Scientist: The target is the flagellar protein FlgN from the PVC group.

Target sequence: MNTAEFLSSLAVELGDYLEVCGRAYQLVQEENRYLNSSSPRDAYSKSEERKELLERVSGAMVRIKAHKALWAKIPAGERVKHMNISQLIKQNMDLIMKTVMLDRENEKLMLKHGMVPPDRLPSSAQNNPGAVAGMYQRNQPGG

Starting minibinder: MDLIEMMMLLALYIQYRQMLEEAAEASSGSGSPSTVSSLARRLREAERAFDEFYDEFIRKLGNNDDDDDDDDDE

Folding the sequences together gives this model.
Amino acid sequence: MNTAEFLSSLAVELGDYLEVCGRAYQLVQEENRYLNSSSPRDAYSKSEERKELLERVSGAMVRIKAHKALWAKIPAGERVKHMNISQLIKQNMDLIMKTVMLDRENEKLMLKHGMVPPDRLPSSAQNNPGAVAGMYQRNQPGG
Amino acid sequence: MDLIEMMMLLALYIQYRQMLEEAAEASSGSGSPSTVSSLARRLREAERAFDEFYDEFIRKLGNNDDDDDDDDDE
């Protein structure tokens, strides 16, 4: 595969992955709407859509990892000629960040609604929860 | 944290939420607590790396808030 064919393939894969990330963000947004509604447990209704999404993310990750290793071997002076690839990478990272941040908010709402088993709490028991929670009164202006 | 690490983090979040949903639906009798605990542990480890990256990324993007205390002309 010559460099032009490789770069075209990488751009296609990054564009396809950006679509997958967009689907992930929309799903997390829909879950957020349920969690803020009178029926928060309906956020659990996306199981089949989430399974499909996980398969697409995992497959795309394998393909992009292989392409990105070759991208890293291209001299920096040559890479600046392909700003579309750098832009696609940034767009994916931005969208992943938005998705993860919103999903973290959804986890907080799930905890508030009692939807997460207490012995499975991921970060709040490991991070310094007592120090932060103890400093804020729920009814005070600071918290 | 590069794109590949962020893609792994996204996959872990999706997988964790999938497992929580399965555990919640099967709380009447079929969820696997050890699998959920193992995945939650992996997610917490990856989440720590993401938090460090996120803090740096937000500061560098800045959305153009000034770092210094300029005068009141804004």

Colleague: All structures and binding effects here are model predictions, not experimental findings.

Scientist: What happens with D2G and V36A in the binder?

Colleague: Predicted stability is about the same, so the starting design remains the reference. Glycine gives up the binder's salt bridge to target K68, apparently at little cost. Binder position 36 only grazes target R120, as either valine or alanine.

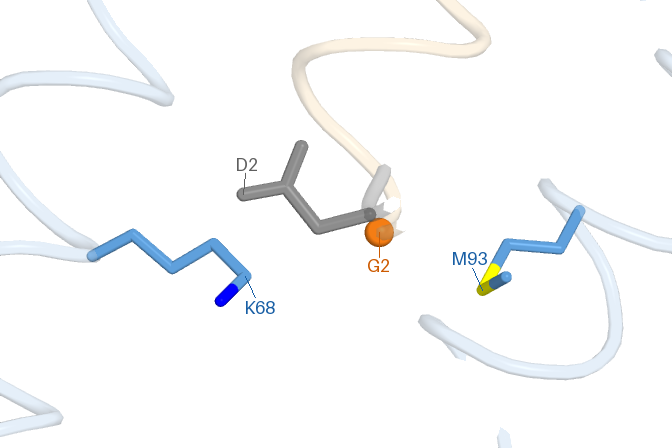
D2G near target K68 and M93, with the old side chain gray, the new one orange and target residues blue. Each close-up shows one of several predicted models, with close polar atoms joined by dashes; only those that persist from model to model count as bonds in the text.

Scientist: And S37A with F50E?

Colleague: No real change is predicted, and neither is kept. Binder F50 lies against target M97, V100 and M101, whereas glutamate sits near the like-charged target E107. The pose shifts and contacts form elsewhere, perhaps compensating. Binder position 37 stays peripheral.

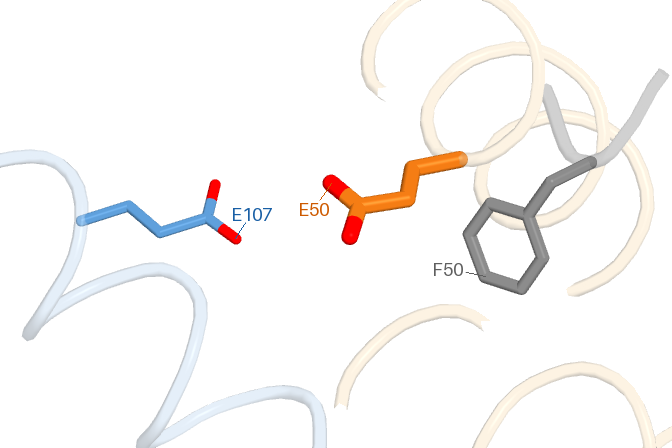
F50E near target E107, with the old binder overlaid on the new pose.

Scientist: What about F57H?

Colleague: The complex is predicted to be about as stable, so phenylalanine stays. Histidine loses the contact with target M97, suggesting that this part of the binder's second helix contributes little.

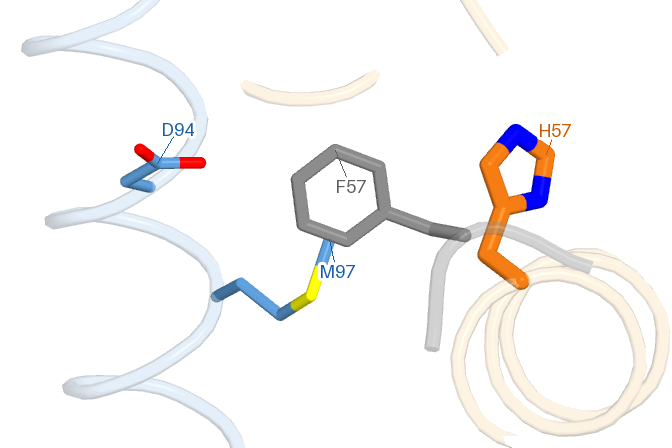
F57H beside target D94 and M97.

Scientist: How do M8Q and Y13R fare?

Colleague: They are predicted to stabilize the complex, and this variant becomes the reference. Binder Y13 rests on target V100, D103 and R104. Arginine adds salt bridges to target D103 and E107 and a hydrogen bond to the D103 backbone, though it sits near the positive R104. Binder Q8 contacts target M61 as methionine does. Charge pairing is a plausible explanation, but neither edit is isolated.

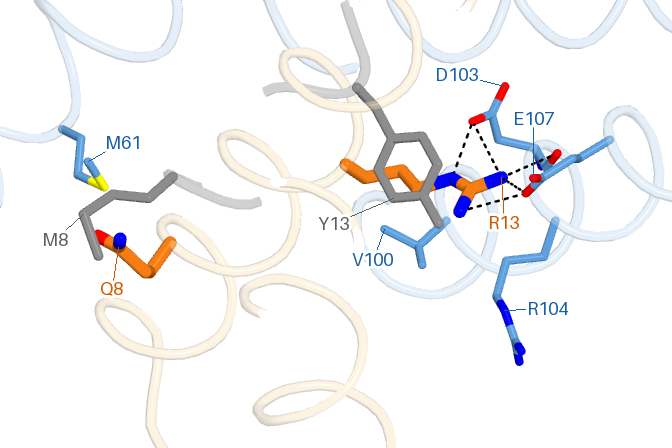
Y13R and M8Q with target M61, V100, D103, R104 and E107.

Scientist: What do L3I and E47K do on that background?

Colleague: This pair is also predicted to stabilize the complex, giving a new reference. Isoleucine, early in the first helix, keeps leucine's contacts with target I89 and M93 and adds K68. Binder K47 just reaches target E107, where the earlier glutamate has no steady contact. Better packing or a more suitable charge could be responsible.

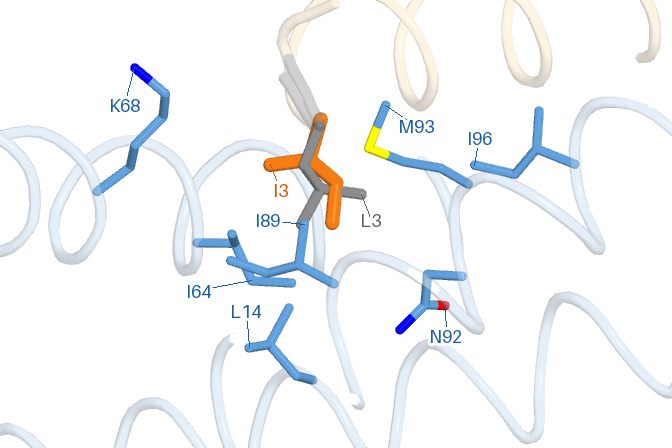
L3I among target I64, K68, I89, M93 and their neighbors.

Scientist: Suppose we take R17Y and Y54F.

Colleague: They are predicted to destabilize the complex greatly and are dropped. Binder R17 forms salt bridges with target E31 and D103; tyrosine fills space there but makes neither. Binder F54 lacks the hydroxyl that hydrogen-bonds to target R104. Either polar loss could matter.

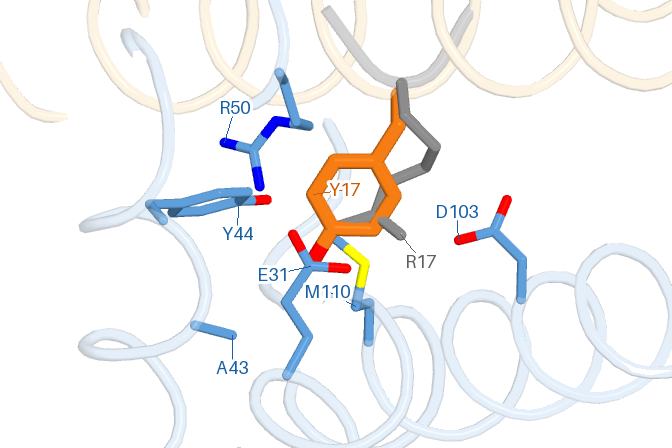
R17Y with target E31, Y44, R50, D103 and M110.

Scientist: And D2S alone?

Colleague: It is predicted to be neutral, leaving the reference as it is. Serine only brushes target K68, so the salt bridge from the binder's opening loop again looks dispensable.

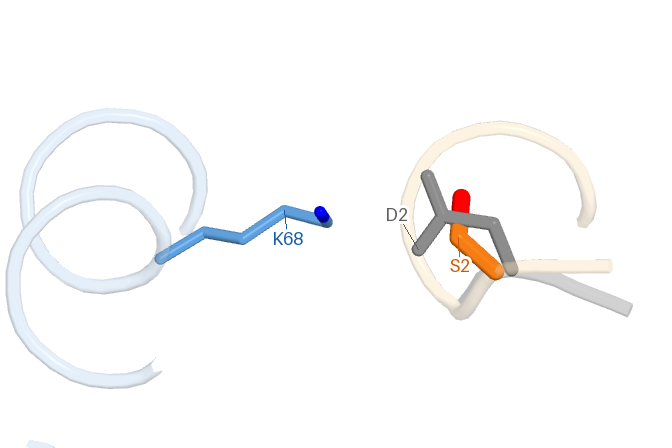
D2S beside target K68.

Scientist: What does R17E do?

Colleague: It is predicted to destabilize the complex severely, so arginine stays. Glutamate gains a salt bridge to target R50 but faces the acidic E31 and D103 that arginine pairs with. Repulsion from those acids probably outweighs the gain.

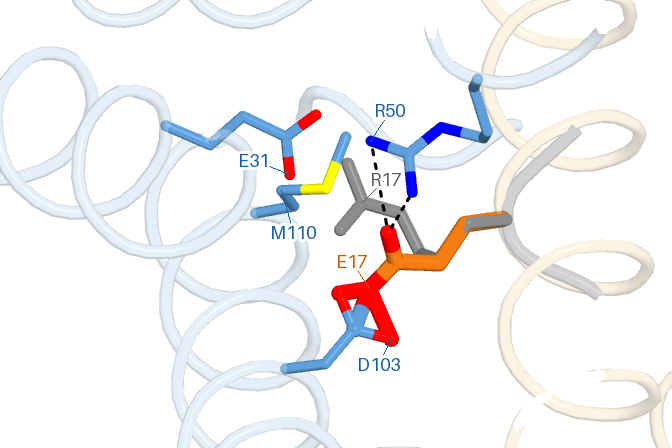
R17E among target E31, R50, D103 and M110.

Scientist: How about L20F with E21Y?

Colleague: Predicted stability holds roughly level, and the reference stands. Binder F20 meets target M110, V116 and P117, just as leucine does. Binder Y21 trades the salt bridge to target R50 for a hydrogen bond to E31 and packing on R50 and M110, possibly an even exchange.

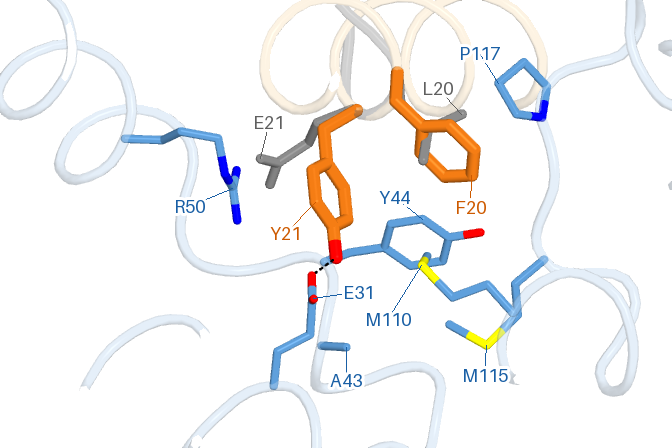
E21Y and L20F with target E31, Y44, R50, M110 and P117.

Scientist: And E21D with R48A?

Colleague: They neither stabilize nor destabilize the predicted complex appreciably, and are not kept. The shorter aspartate loses target Y44 but still pairs with R50. Binder position 48 has no steady target contact either way.

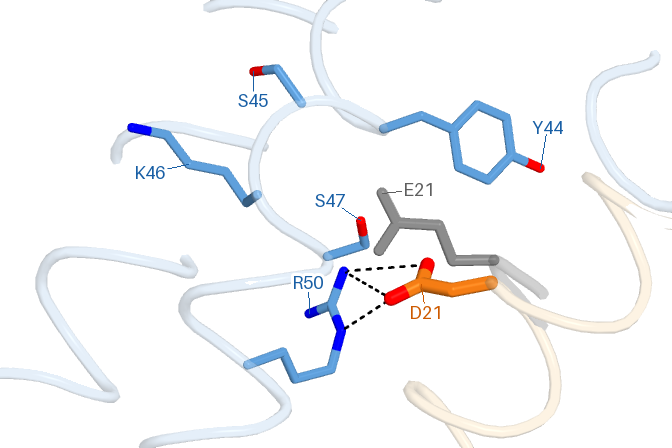
E21D near target Y44, S47 and R50.

Scientist: What if R17E comes with A40P?

Colleague: The prediction is a strongly destabilized complex, so both are discarded. Binder E17 again loses arginine's salt bridges and sits near target D103. Proline loses a faint contact with target L121 and may strain the second helix, but R17E alone already causes a large predicted loss.

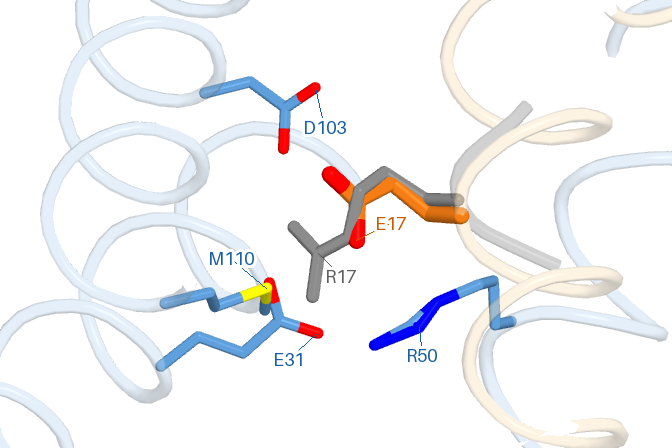
R17E with target E31, R50, D103 and M110.

Scientist: What comes of D2E and L43I?

Colleague: Together they are predicted to destabilize the complex sharply, and neither is kept. Binder E2 retains the salt bridge to target K68, and binder I43 grazes target P117. Binder L20 and A24 lose their contacts with that proline, but these modest changes don't clearly explain so large a drop.

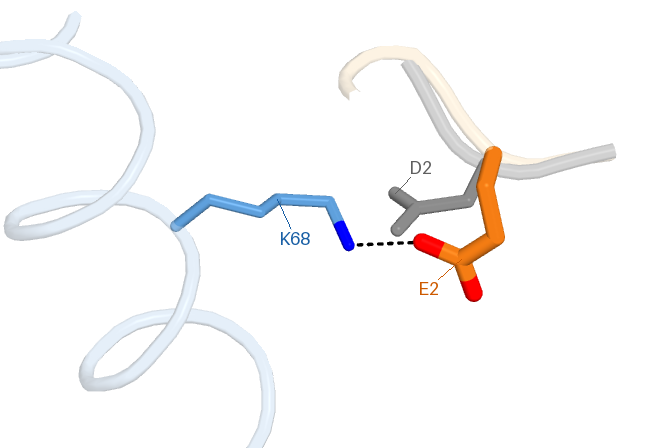
D2E beside target K68.

Scientist: And Q8F with L10A?

Colleague: A large destabilization is predicted, so the reference holds. Binder position 8 still contacts target M61, and position 10 still contacts target I96. Alanine may leave a hydrophobic site underfilled, or phenylalanine may be too bulky; the contacts don't settle it.

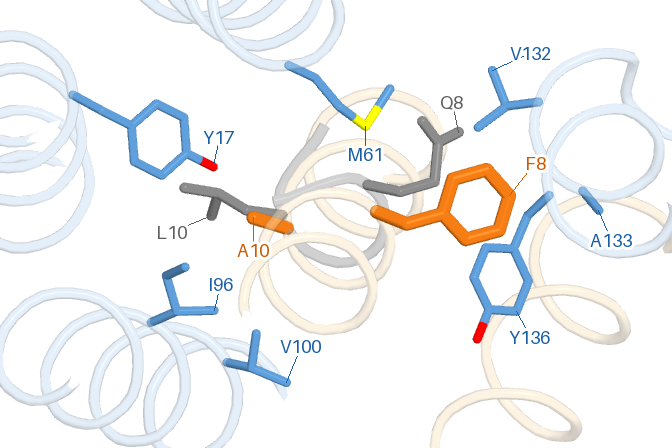
L10A and Q8F with target Y17, M61, I96 and V100.

Scientist: How do R13K and R17I compare with the reference?

Colleague: They are predicted to destabilize the complex and are set aside. Lysine keeps the salt bridge to target E107 but loses the salt bridge and backbone hydrogen bond to D103. Isoleucine touches only target R50. Neither position now pairs with D103, which may account for the decline.

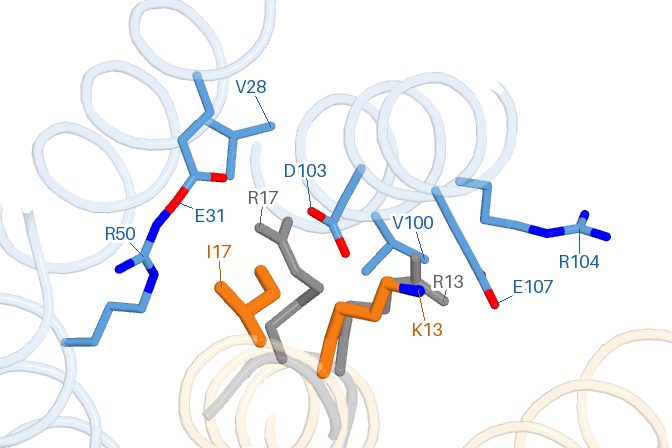
R13K and R17I with target E31, R50, D103, R104 and E107.

Scientist: What about I4K and S28D?

Colleague: The predicted effect is about nil, so neither carries forward. Binder I4 lies against target I64, K65 and K68; lysine instead meets M61 and sits near the positive K65. Binder D28 gains a salt bridge to target R41, which might offset that.

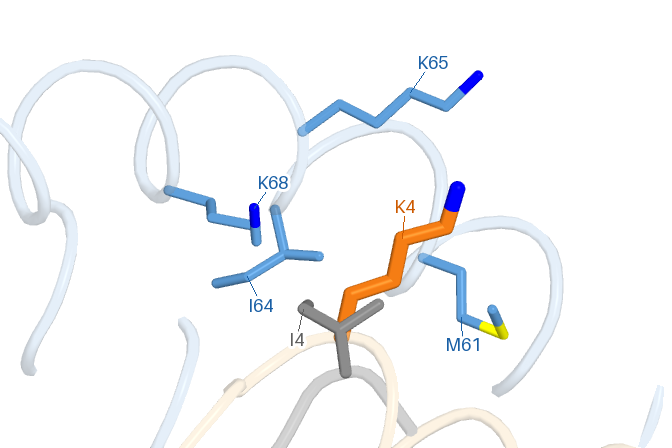
I4K with target M61, I64, K65 and K68.

Scientist: And E21D by itself?

Colleague: Predicted stability is essentially unchanged, as is the reference. Aspartate again keeps target S47 and the salt bridge to R50, so glutamate's extra reach to target Y44 seems unnecessary.

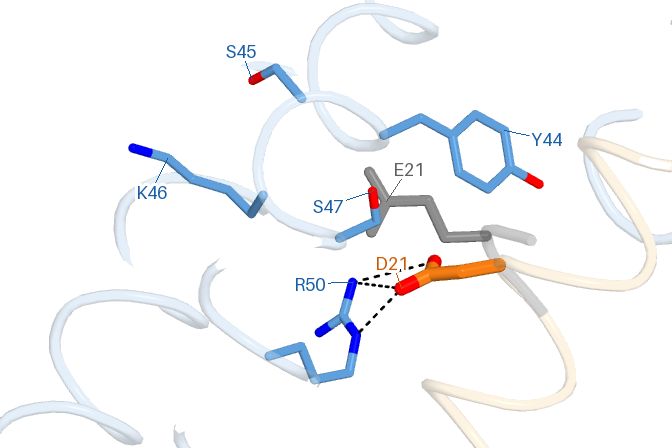
E21D beside target Y44, S47 and R50.

Scientist: What do D2H and R48N give?

Colleague: The pair is predicted to destabilize the complex and is dropped. Histidine leaves target K68 for M93, while binder N48 has no steady target contact. Other variants tolerate losing the K68 salt bridge or binder R48, so the cause is unclear.

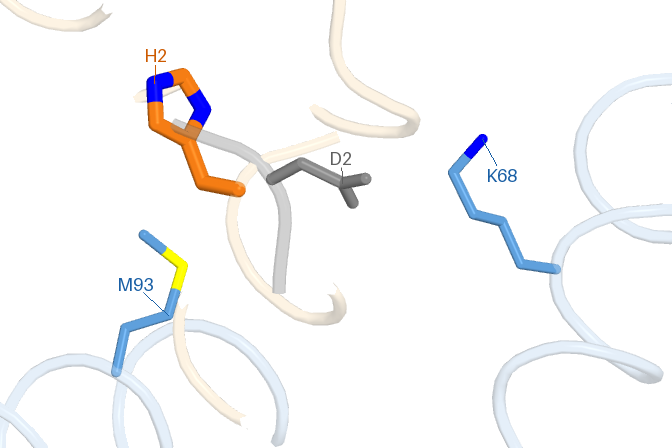
D2H near target K68 and M93.

Scientist: And Q15F with R17N?

Colleague: They leave predicted stability about where it is, and are not adopted. Binder F15 contacts target L54, like glutamine. Asparagine loses both of arginine's salt bridges but hydrogen-bonds to target D103, and binder K47 gains a salt bridge to target E107. These changes, or the phenylalanine, may compensate, so a positive charge at binder position 17 isn't always required.

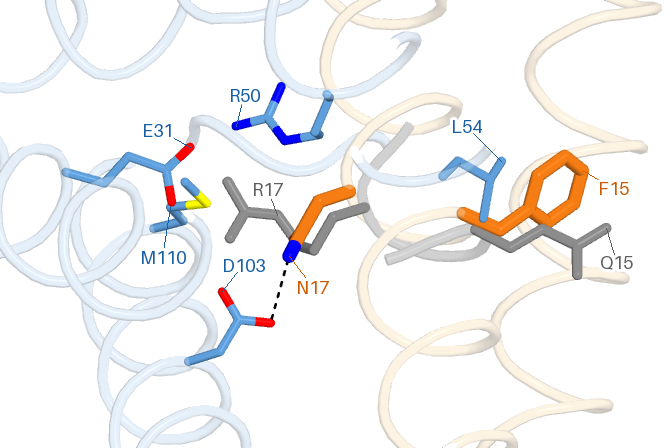
R17N and Q15F with target E31, R50, L54 and D103.

Scientist: What does L43Y do?

Colleague: It is predicted to stabilize the complex and becomes the reference. Leucine, on the binder's second helix, has no steady target contact. Tyrosine reaches a target loop, lying against P117 and D119 and hydrogen-bonding to the P117 backbone. Its longer reach and hydroxyl probably supply what leucine and isoleucine cannot.

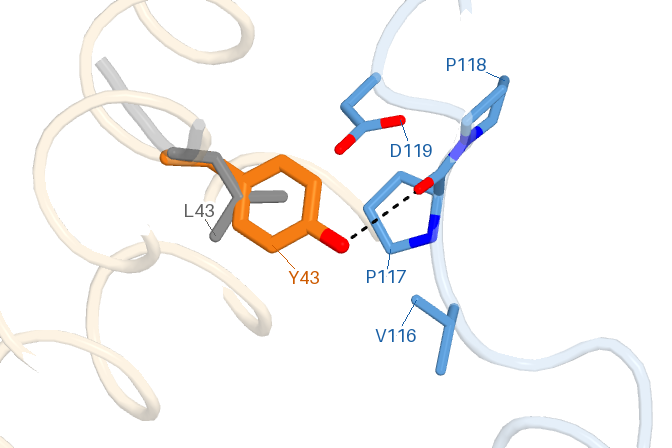
L43Y against target V116, P117, P118 and D119.

Scientist: Which design is best overall?

Colleague: That one, carrying L3I, M8Q, Y13R, L43Y and E47K. Its complex is predicted to be much more stable than the starting one, and the interface is modelled with confidence.

Final sequence: MDIIEMMQLLALRIQYRQMLEEAAEASSGSGSPSTVSSLARRYREAKRAFDEFYDEFIRKLGNNDDDDDDDDDE

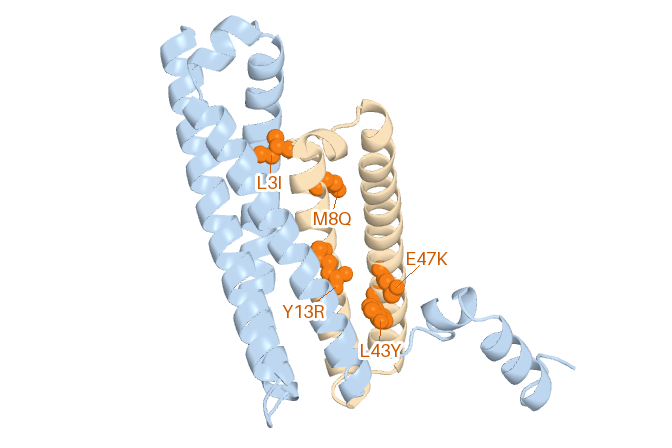
The final complex, with the target pale blue, the binder pale orange and side chains that differ from the start as orange spheres.

Scientist: So what does this target want from a binder?

Colleague: The predictions favor a first helix with a hydrophobic stretch followed by a charged one. Binder I3, I4, M6, M7 and L10 cover target M61, I64, I89, M93, I96 and M97, though none is varied alone. Arginines at binder positions 13 and 17 suit the acidic target E31, D103 and E107, and either acid at binder position 21 pairs with target R50.

On the second helix, the predictions favor tyrosine at position 43 to engage the target's P117 loop, while binder Y54 hydrogen-bonds to target R104. Binder positions 21 and 57 tolerate the changes tried, and the salt bridge to target K68 appears optional.

The clearest thing to avoid is glutamate at binder position 17. Tyrosine or isoleucine there, alanine at position 10, phenylalanine at 8 or 54, and glutamate or histidine at 2 also warrant caution, as do R13K, L43I and R48N, although their predicted losses all come from paired edits.